# Antibody changes at a peptidyl-tRNA hydrolase surface

The starting design was an antibody Fv, with heavy and light variable domains, modelled against a peptidyl-tRNA hydrolase from unclassified Klosneuvirinae. All structures and binding outcomes here were predicted by computation, and none was measured. Residues are numbered sequentially along each chain shown, rather than by an antibody numbering scheme.

Target: METKKEDNIVMYIILNSDLSMTKGKCVSQACHVVQLITEKILRSGYESDHIPEEYIIYKKWSLCPTKIVLKATTEQLIRLSKMDGASEMIDDGQTQVHPDSLTCVGFAPSNKLYDIMKDFKLL

Starting design: VH: EVKLLESGPGLVAPSESLSITCTISGFSLTSYGVSWIRQPPGKGLEWLGVIRKDGKTFFNSLFKSRLSITRDNSKSQVFLEMDSLQTDDTAMYYCAKTAYFSLMDYWGQGTSVTVSS VL: EIVMTQSPKFMSTSIGDRVNITCKATQNVYGLVTWYQQKPGQSPQALIFLANRRVTGVPARFTGSGSGTDFTLTINNVKSEDLADYFCLQPDYNSLTFGSGTKLEIK

Modelled complex:
């Protein structure tokens, strides 16, 4: 069986490796960014007088919602956060990290990010 | 009360262009989009395109090369332009208020366009 | 392109009957189906969106159901004013497609 590259829709989540975060903090930051992505996309159906392509991709992804969790330096995360479809988590500094730390970047589900993401290491 | 009214030429010669104006009342073009739909005589409905509340346009890929949709928010008007008409473009043309999930909740009465040849 | 196939093409029914109109998509449309009613000489009116949500003002005797590729509009207790053509619509990003239509006549 051969799966087309275009059918391999993945949500990428990238955590900041320059920060001293416990496993629990990393998990909570990843969950926050997933919540931000999901809320933005689902709201777009109710806010749009023409259904966005990213909404349709999200619905297709939700049938088998694969996530891949990676790590990157702060500098790399800043560059990633400027890409289309990115959502960023900036922590206000309540625990473990300095105020306004960029802890996590996540991307809306896509089948077009593998070539960018393949060079980042798994968390 | 939401109302839409199409105004068009009625008769168009083959290979010429069509211009239809949709005049709206009861909502703002900055709050809801407007779609264009046509219905050939005795046939089903065909979606042509939409102008969203933010001014961006999307078109049915079958018609994209021939269509233009613009608006004048201050006059509450939306304009459909279609080029290179042929006899199979003969139809009733509707505009419709478009809301969330592409819901076309209020339609105009339509304007009949005949392409003579 | 997503093709929406409706059945039946034509149906004749009696007042008080229950009617089912089906719409089948060539691929998953994720519950994004809207139903329209077009009475003779009138423009279409929306009945149901998101497969099963009634538009405000639509009588409760109209219900929608289905998922994946298979969708149904049900009219319970048919009334004389229900004589119309019925169309489904899928609102895919670049290719909003109406079904071929179902003509409902009242005996």
């Amino acid at each position: 069986m051969e799966t087309k590259k275009e059918d391999n829709i993945v949500m990428y989540i990238i955590l900041n490796s320059d920060l001293s975060m416990t496993k629990g903090k990393c998990v909570s930051q990843a969950c926050h960014v997933v919540q931000l992505i999901t809320e933005k996309i689902l709201r777009s159906g109710y806010e749009s007088d023409h259904i966005p392509e990213e909404y349709i991709i999200y619905k297709k992804w939700s049938l088998c919602p694969t996530k891949i969790v990676l790590k990157a330096t702060t500098e790399q995360l800043i560059r990633l956060s400027k890409m289309d479809g990115a959502s960023e988590m900036i922590d206000d500094g309540q625990t473990q990290v300095h105020p306004d730390s960029l802890t996590c970047v996540g991307f809306a589900p896509s089948n077009k990010l593998y070539d960018i993401m393949k060079d980042f290491k798994l968390l | 009360e939401v109302k839409l009214l199409e105004s068009g030429p009625g008769l168009v010669a083959p290979s010429e262009s069509l211009s239809i104006t949709c005049t709206i009342s009861g909502f703002s073009l900055t709050s809801y989009g407007v779609s264009w739909i046509r219905q050939p005589p005795g046939k089903g409905l065909e979606w042509l395109g939409v102008i969203r509340k933010d001014g961006k346009t999307f078109f049915n890929s079958l018609f994209k090369s021939r269509l233009s949709i613009t608006r004048d928010n201050s006059k509450s008007q939306v304009f459909l332009e279609m080029d290179s008409l042929q006899t199979d473009d003969t139809a009733m043309y509707y505009c419709a208020k478009t809301a969330y999930f592409s819901l076309m909740d209020y339609w105009g009465q339509g304007t009949s366009v005949t392409v003579s040849s | 392109e997503i093709v929406m196939t409706q059945s039946p093409k034509f149906m004749s029914t009696s007042i008080g009957d229950r009617v089912n109109i089906t719409c089948k998509a060539t691929q998953n449309v994720y519950g994004l189906v809207t139903w329209y009613q077009q009475k003779p000489g009138q423009s279409p009116q929306a009945l149901i969106f998101l497969a099963n949500r009634r538009v405000t003002g639509v009588p409760a005797r109209f219900t929608g159901s289905g998922s994946g590729t298979d969708f149904t509009l049900t009219i319970n207790n048919v009334k004389s004013e229900d004589l119309a053509d019925y169309f489904c619509l899928q609102p895919d990003y670049n290719s909003l497609t109406f079904g071929s239509g179902t003509k409902l006549e009242i005996k």

The antibody sat across a target loop, Ser48 to Ile51, and the helices on either side. Heavy Gly33 and Lys53 hydrogen-bonded through their backbones to target Asp49, while heavy Trp47, Val50, Arg52 and Phe58 gathered around target His50. In CDR-H3, heavy Tyr100 lay against target Tyr46, and heavy Phe101 against target Gly45, Tyr46, Ile51 and Tyr55.

Light Leu32 and Pro91 also touched target Ile51. Light Tyr30 reached target Lys59 and Lys60, and light Tyr93 met target His50, Pro52 and Glu53.

## Glycine in place of heavy Ala99

With glycine in place of heavy Ala99, the modelled interaction got weaker. This CDR-H3 alanine had only grazed target Ser48 and Asp49, yet the mutant could not be placed on the target with confidence. Glycine allows more backbone freedom, so it may have loosened the loop carrying heavy Tyr100 and Phe101. Alanine was kept.

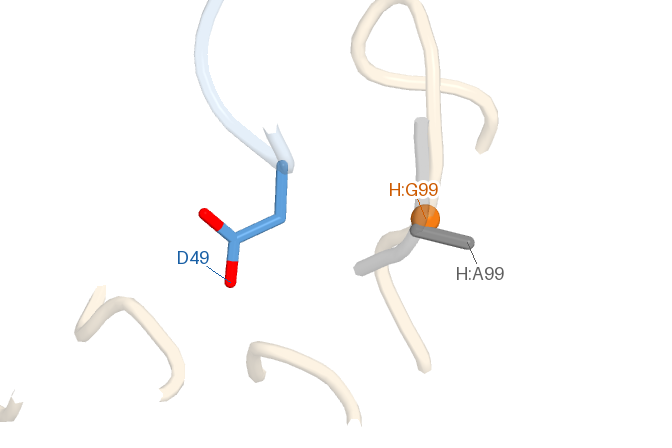
Glycine in place of heavy Ala99 near target Asp49, with the old side chain in gray, the new in orange and target residues in blue. Each close-up shows one of several predicted models, with close polar atoms joined by dashes; the text counts only contacts that most of the models share.

## Methionine in place of light Leu32

Methionine in place of light Leu32, in CDR-L1, weakened the modelled interaction. Leucine had rested against target Ile51 and Tyr55, whereas the mutant had no reliable bound position. Both side chains are hydrophobic, but the compact, branched leucine perhaps fitted this patch better than the longer, more flexible methionine. The change was dropped.

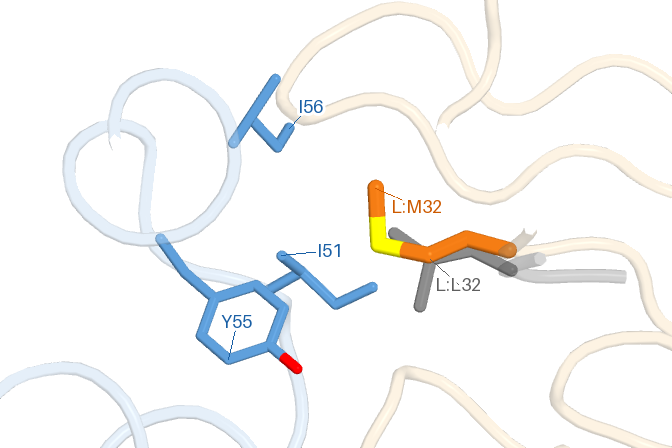
Methionine in place of light Leu32, with target Ile51, Tyr55 and Ile56.

## Arginine in place of heavy Gly33

The modelled interaction became much weaker with arginine in place of heavy Gly33. The backbone of this CDR-H1 glycine had hydrogen-bonded to target Asp49, and no trustworthy arrangement emerged for the mutant. Although arginine can pair with aspartate, there was probably no room for it where the target came so close to the backbone. The starting design remained the best design so far.

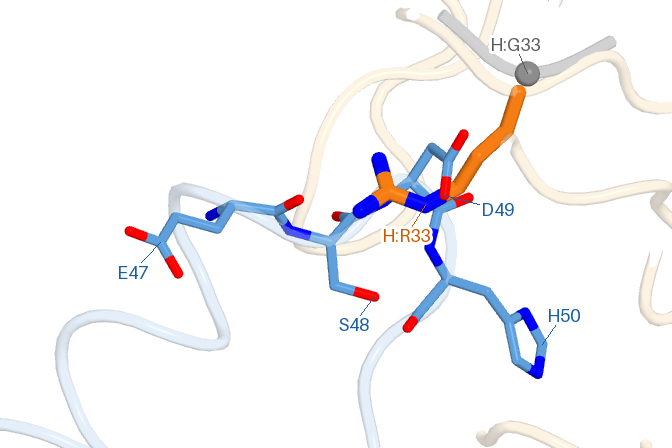
Arginine in place of heavy Gly33, laid onto the earlier design's pose, with target Glu47, Ser48, Asp49 and His50.

## Asparagine in place of heavy Asp105

Asparagine in place of heavy Asp105 made the modelled interaction much stronger. Neither residue made steady contact with the target from this position near the base of CDR-H3. Elsewhere, heavy Tyr100 gained a hydrogen bond between its backbone and that of target Ser48, while heavy Trp47, Val50 and Phe58 lost contact with target His50.

The change removed a negative charge with little difference in size. It may have let CDR-H3 settle differently, or eased repulsion from target Glu47 and Asp49 at a distance, but the contacts did not establish the cause. This mutant became the best design so far, and Asn105 was carried forward.

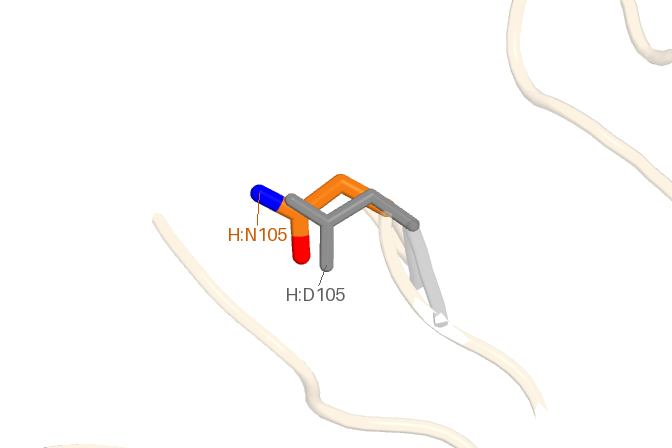
Asparagine in place of heavy Asp105, with no target residue close enough to be drawn.

## Glutamate in place of light Asp92

Glutamate in place of light Asp92 left the modelled interaction about the same. The CDR-L3 aspartate had brushed target Ile51 and Ile56, and glutamate made no consistent contact. With the charge preserved and only marginal contacts lost, the extra methylene group apparently mattered little. Aspartate stayed.

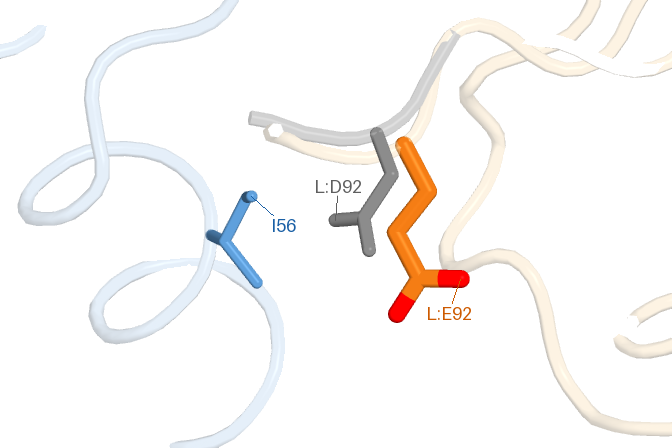
Glutamate in place of light Asp92, beside target Ile56.

## Arginine in place of heavy Tyr100

Putting arginine in place of heavy Tyr100 greatly weakened the modelled interaction. Tyrosine had lain against target Tyr46 and bonded through its backbone to target Ser48, but the mutant's placement was uncertain. A flexible, charged side chain was probably a poor substitute for a broad ring against this aromatic neighbour. The change was not kept.

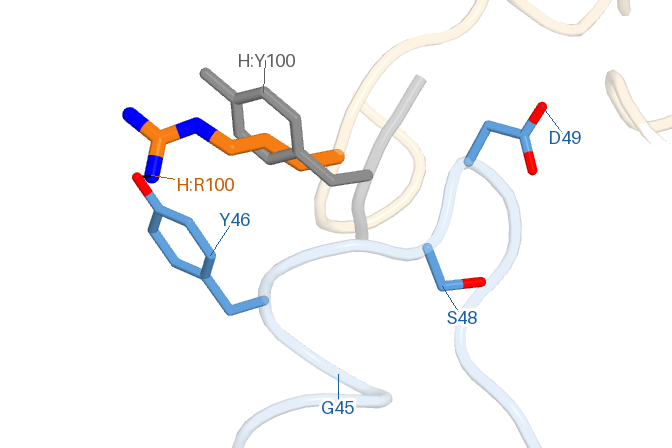
Arginine in place of heavy Tyr100, with target Gly45, Tyr46, Ser48 and Asp49.

## Serine in place of heavy Thr98

With serine in place of heavy Thr98, in CDR-H3, the modelled interaction was much weaker. Serine sat against target Asp49, which threonine had only skimmed, and heavy Trp47, Val50 and Phe58 regained contact with target His50. However, the backbone bond from heavy Tyr100 to target Ser48 disappeared, light Leu32 left target Tyr55, and light Tyr93 left target Ile56.

These shifts partly reversed those seen with heavy Asn105. Threonine's branching methyl group may have helped hold the loop in the arrangement that bonded to target Ser48. Threonine was retained.

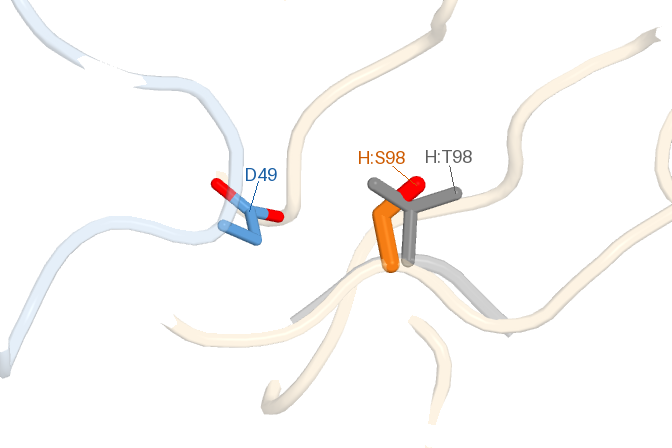
Serine in place of heavy Thr98, beside target Asp49.

## Leucine in place of heavy Tyr100

The modelled interaction got weaker with leucine in place of heavy Tyr100. Leucine preserved both the contact with target Tyr46 and the backbone bond to target Ser48, so the contacts alone did not explain the loss. It cost less than arginine had, suggesting that a hydrophobic side chain did part of the job and the aromatic ring did it better. Tyrosine stayed.

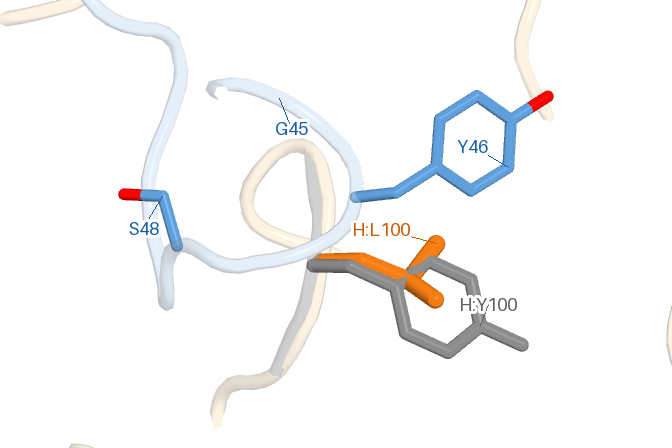
Leucine in place of heavy Tyr100, with target Gly45, Tyr46 and Ser48.

## Tryptophan in place of heavy Gly33

Tryptophan in place of heavy Gly33 gave a far weaker modelled interaction. Where glycine had offered its backbone to target Asp49, the mutant yielded no dependable complex. Tryptophan shares little with arginine beyond its bulk, which again pointed to crowding. The best design so far was unchanged.

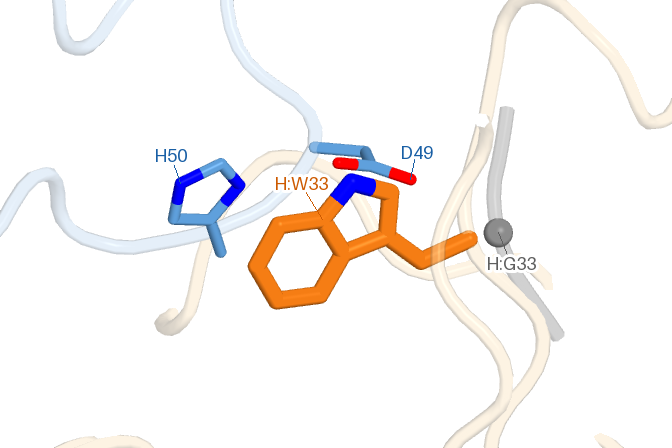
Tryptophan in place of heavy Gly33, laid onto the earlier design's pose, with target Asp49 and His50.

## Leucine in place of heavy Phe101

Leucine in place of heavy Phe101 sharply weakened the modelled interaction. This CDR-H3 phenylalanine had touched target Gly45, Tyr46, Ile51 and Tyr55, and had a hydrogen bond to the Gly45 backbone through its own. The mutant could not be positioned confidently. Leucine is hydrophobic but smaller and not flat, so it probably could not span the same surface. Phenylalanine was kept.

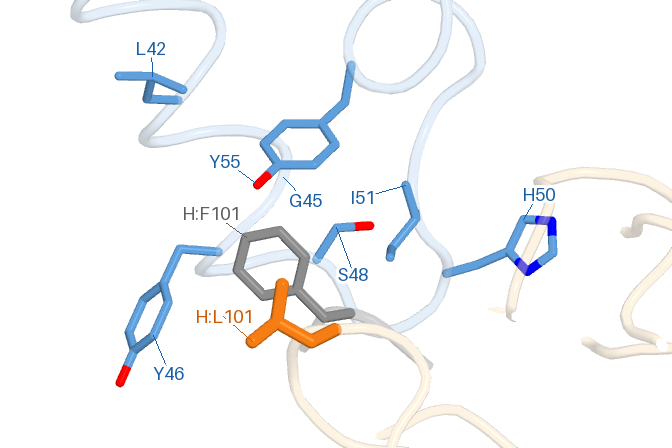
Leucine in place of heavy Phe101, with target Leu42, Gly45, Tyr46, Ser48, His50, Ile51 and Tyr55.

## Aspartate in place of heavy Gly33

With aspartate in place of heavy Gly33, the modelled interaction became far weaker. Glycine's backbone bond to target Asp49 gave way to an uncertain placement of the whole antibody. Like charges may have repelled, but positive, aromatic and negative replacements had all fared poorly, making lack of space the simplest shared explanation. Glycine remained.

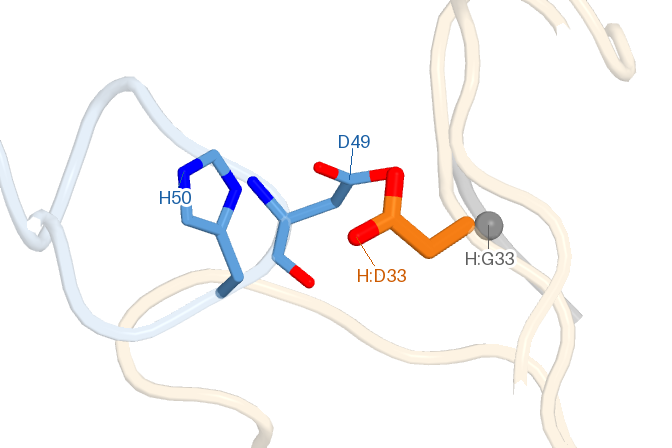
Aspartate in place of heavy Gly33, laid onto the earlier design's pose, with target Asp49 and His50.

## Valine in place of heavy Phe101

A much weaker modelled interaction followed from valine in place of heavy Phe101. The ring had bridged target Tyr46, Ile51 and Tyr55, and without it no convincing bound position was found. Valine is shorter still than leucine and probably left this hollow underfilled. The change was set aside.

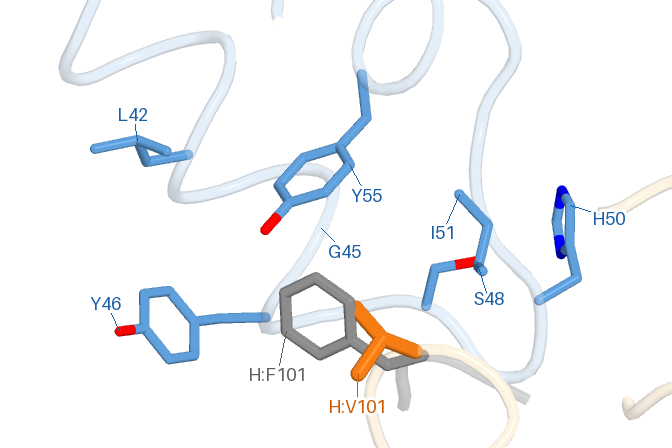
Valine in place of heavy Phe101, with target Leu42, Gly45, Tyr46, Ser48, His50, Ile51 and Tyr55.

## Glutamate in place of light Tyr93

Glutamate in place of light Tyr93 made the modelled interaction stronger. In the best design so far, this CDR-L3 tyrosine had leaned on target Glu53 and Ile56, whereas glutamate only brushed target Asp49 and His50. Meanwhile, heavy Ser102 came to rest against target Ile51, and light Leu50 against target Tyr55.

Since glutamate itself touched so little, the gain may have come from removing a bulky ring and letting the rest of the antibody seat more closely. This mutant became the best design so far, carrying light Glu93 alongside heavy Asn105.

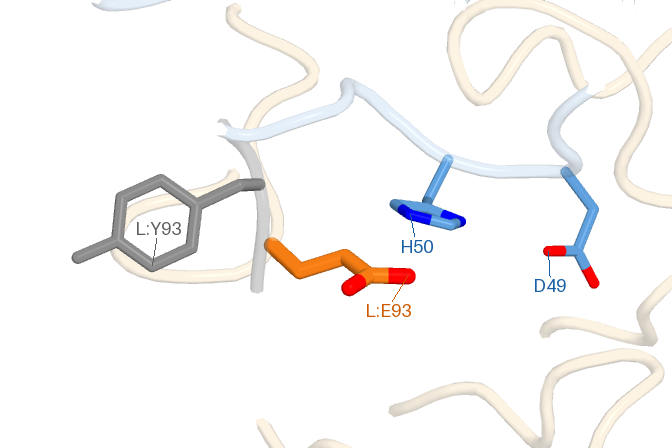
Glutamate in place of light Tyr93, with the old binder laid onto the new pose, near target Asp49 and His50.

## Glutamate in place of heavy Phe101

The modelled interaction was far weaker with glutamate in place of heavy Phe101. Phenylalanine by then touched target Leu42 as well as Gly45, Tyr46, Ile51 and Tyr55, while the mutant had no reliable placement. Like leucine and valine, glutamate lacked the broad ring, and burying its charge in a largely nonpolar hollow would probably have added a further cost. The change was discarded.

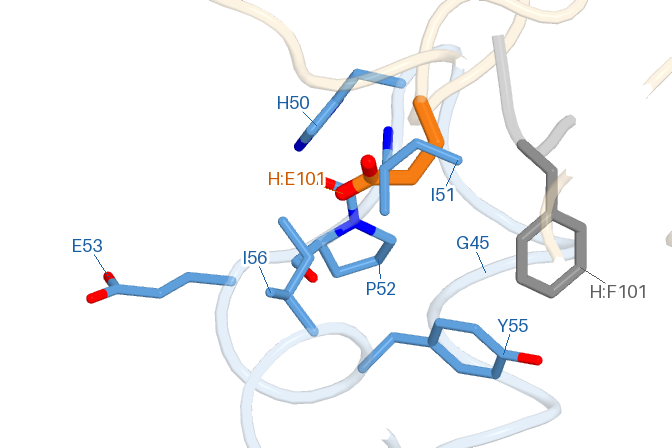
Glutamate in place of heavy Phe101, laid onto the earlier design's pose, with target Gly45, His50, Ile51, Pro52, Glu53, Tyr55 and Ile56.

## The resulting design

The best design overall had asparagine in place of heavy Asp105 and glutamate in place of light Tyr93. Its modelled interaction was much stronger than that of the starting design, and its interface was predicted with confidence.

Final design: VH: EVKLLESGPGLVAPSESLSITCTISGFSLTSYGVSWIRQPPGKGLEWLGVIRKDGKTFFNSLFKSRLSITRDNSKSQVFLEMDSLQTDDTAMYYCAKTAYFSLMNYWGQGTSVTVSS VL: EIVMTQSPKFMSTSIGDRVNITCKATQNVYGLVTWYQQKPGQSPQALIFLANRRVTGVPARFTGSGSGTDFTLTINNVKSEDLADYFCLQPDENSLTFGSGTKLEIK

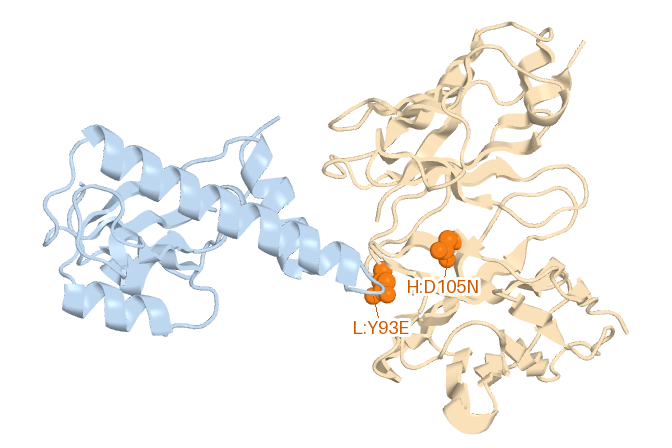
The whole final complex, with the target in pale blue, the binder in pale orange and the side chains that differ from the start as orange spheres.

## What the predictions favored

On the nonpolar surface formed by target Leu42, Gly45, Tyr46, Ile51 and Tyr55, the predictions favored phenylalanine at heavy 101, tyrosine at heavy 100 and leucine at light 32. Light Phe49, Leu50 and Pro91 also lined this surface, light Arg53 hydrogen-bonded to target Tyr46, and light Tyr30 covered target Lys59, Lys60 and Leu63, though none of these was varied.

Around target Asp49, they favored a close backbone approach, with glycine at heavy 33 and a further bond from the backbone of heavy Lys53. The backbones of heavy Tyr100 and Phe101 bonded to those of target Ser48 and Gly45. Supporting positions mattered too: threonine at heavy 98, alanine at heavy 99, neutral asparagine at heavy 105 and glutamate rather than tyrosine at light 93. Extensive contact with target His50 appeared dispensable.

The predictions argued against adding a side chain at heavy 33, trading either CDR-H3 ring for an aliphatic or charged group, or trimming the residues just before those rings.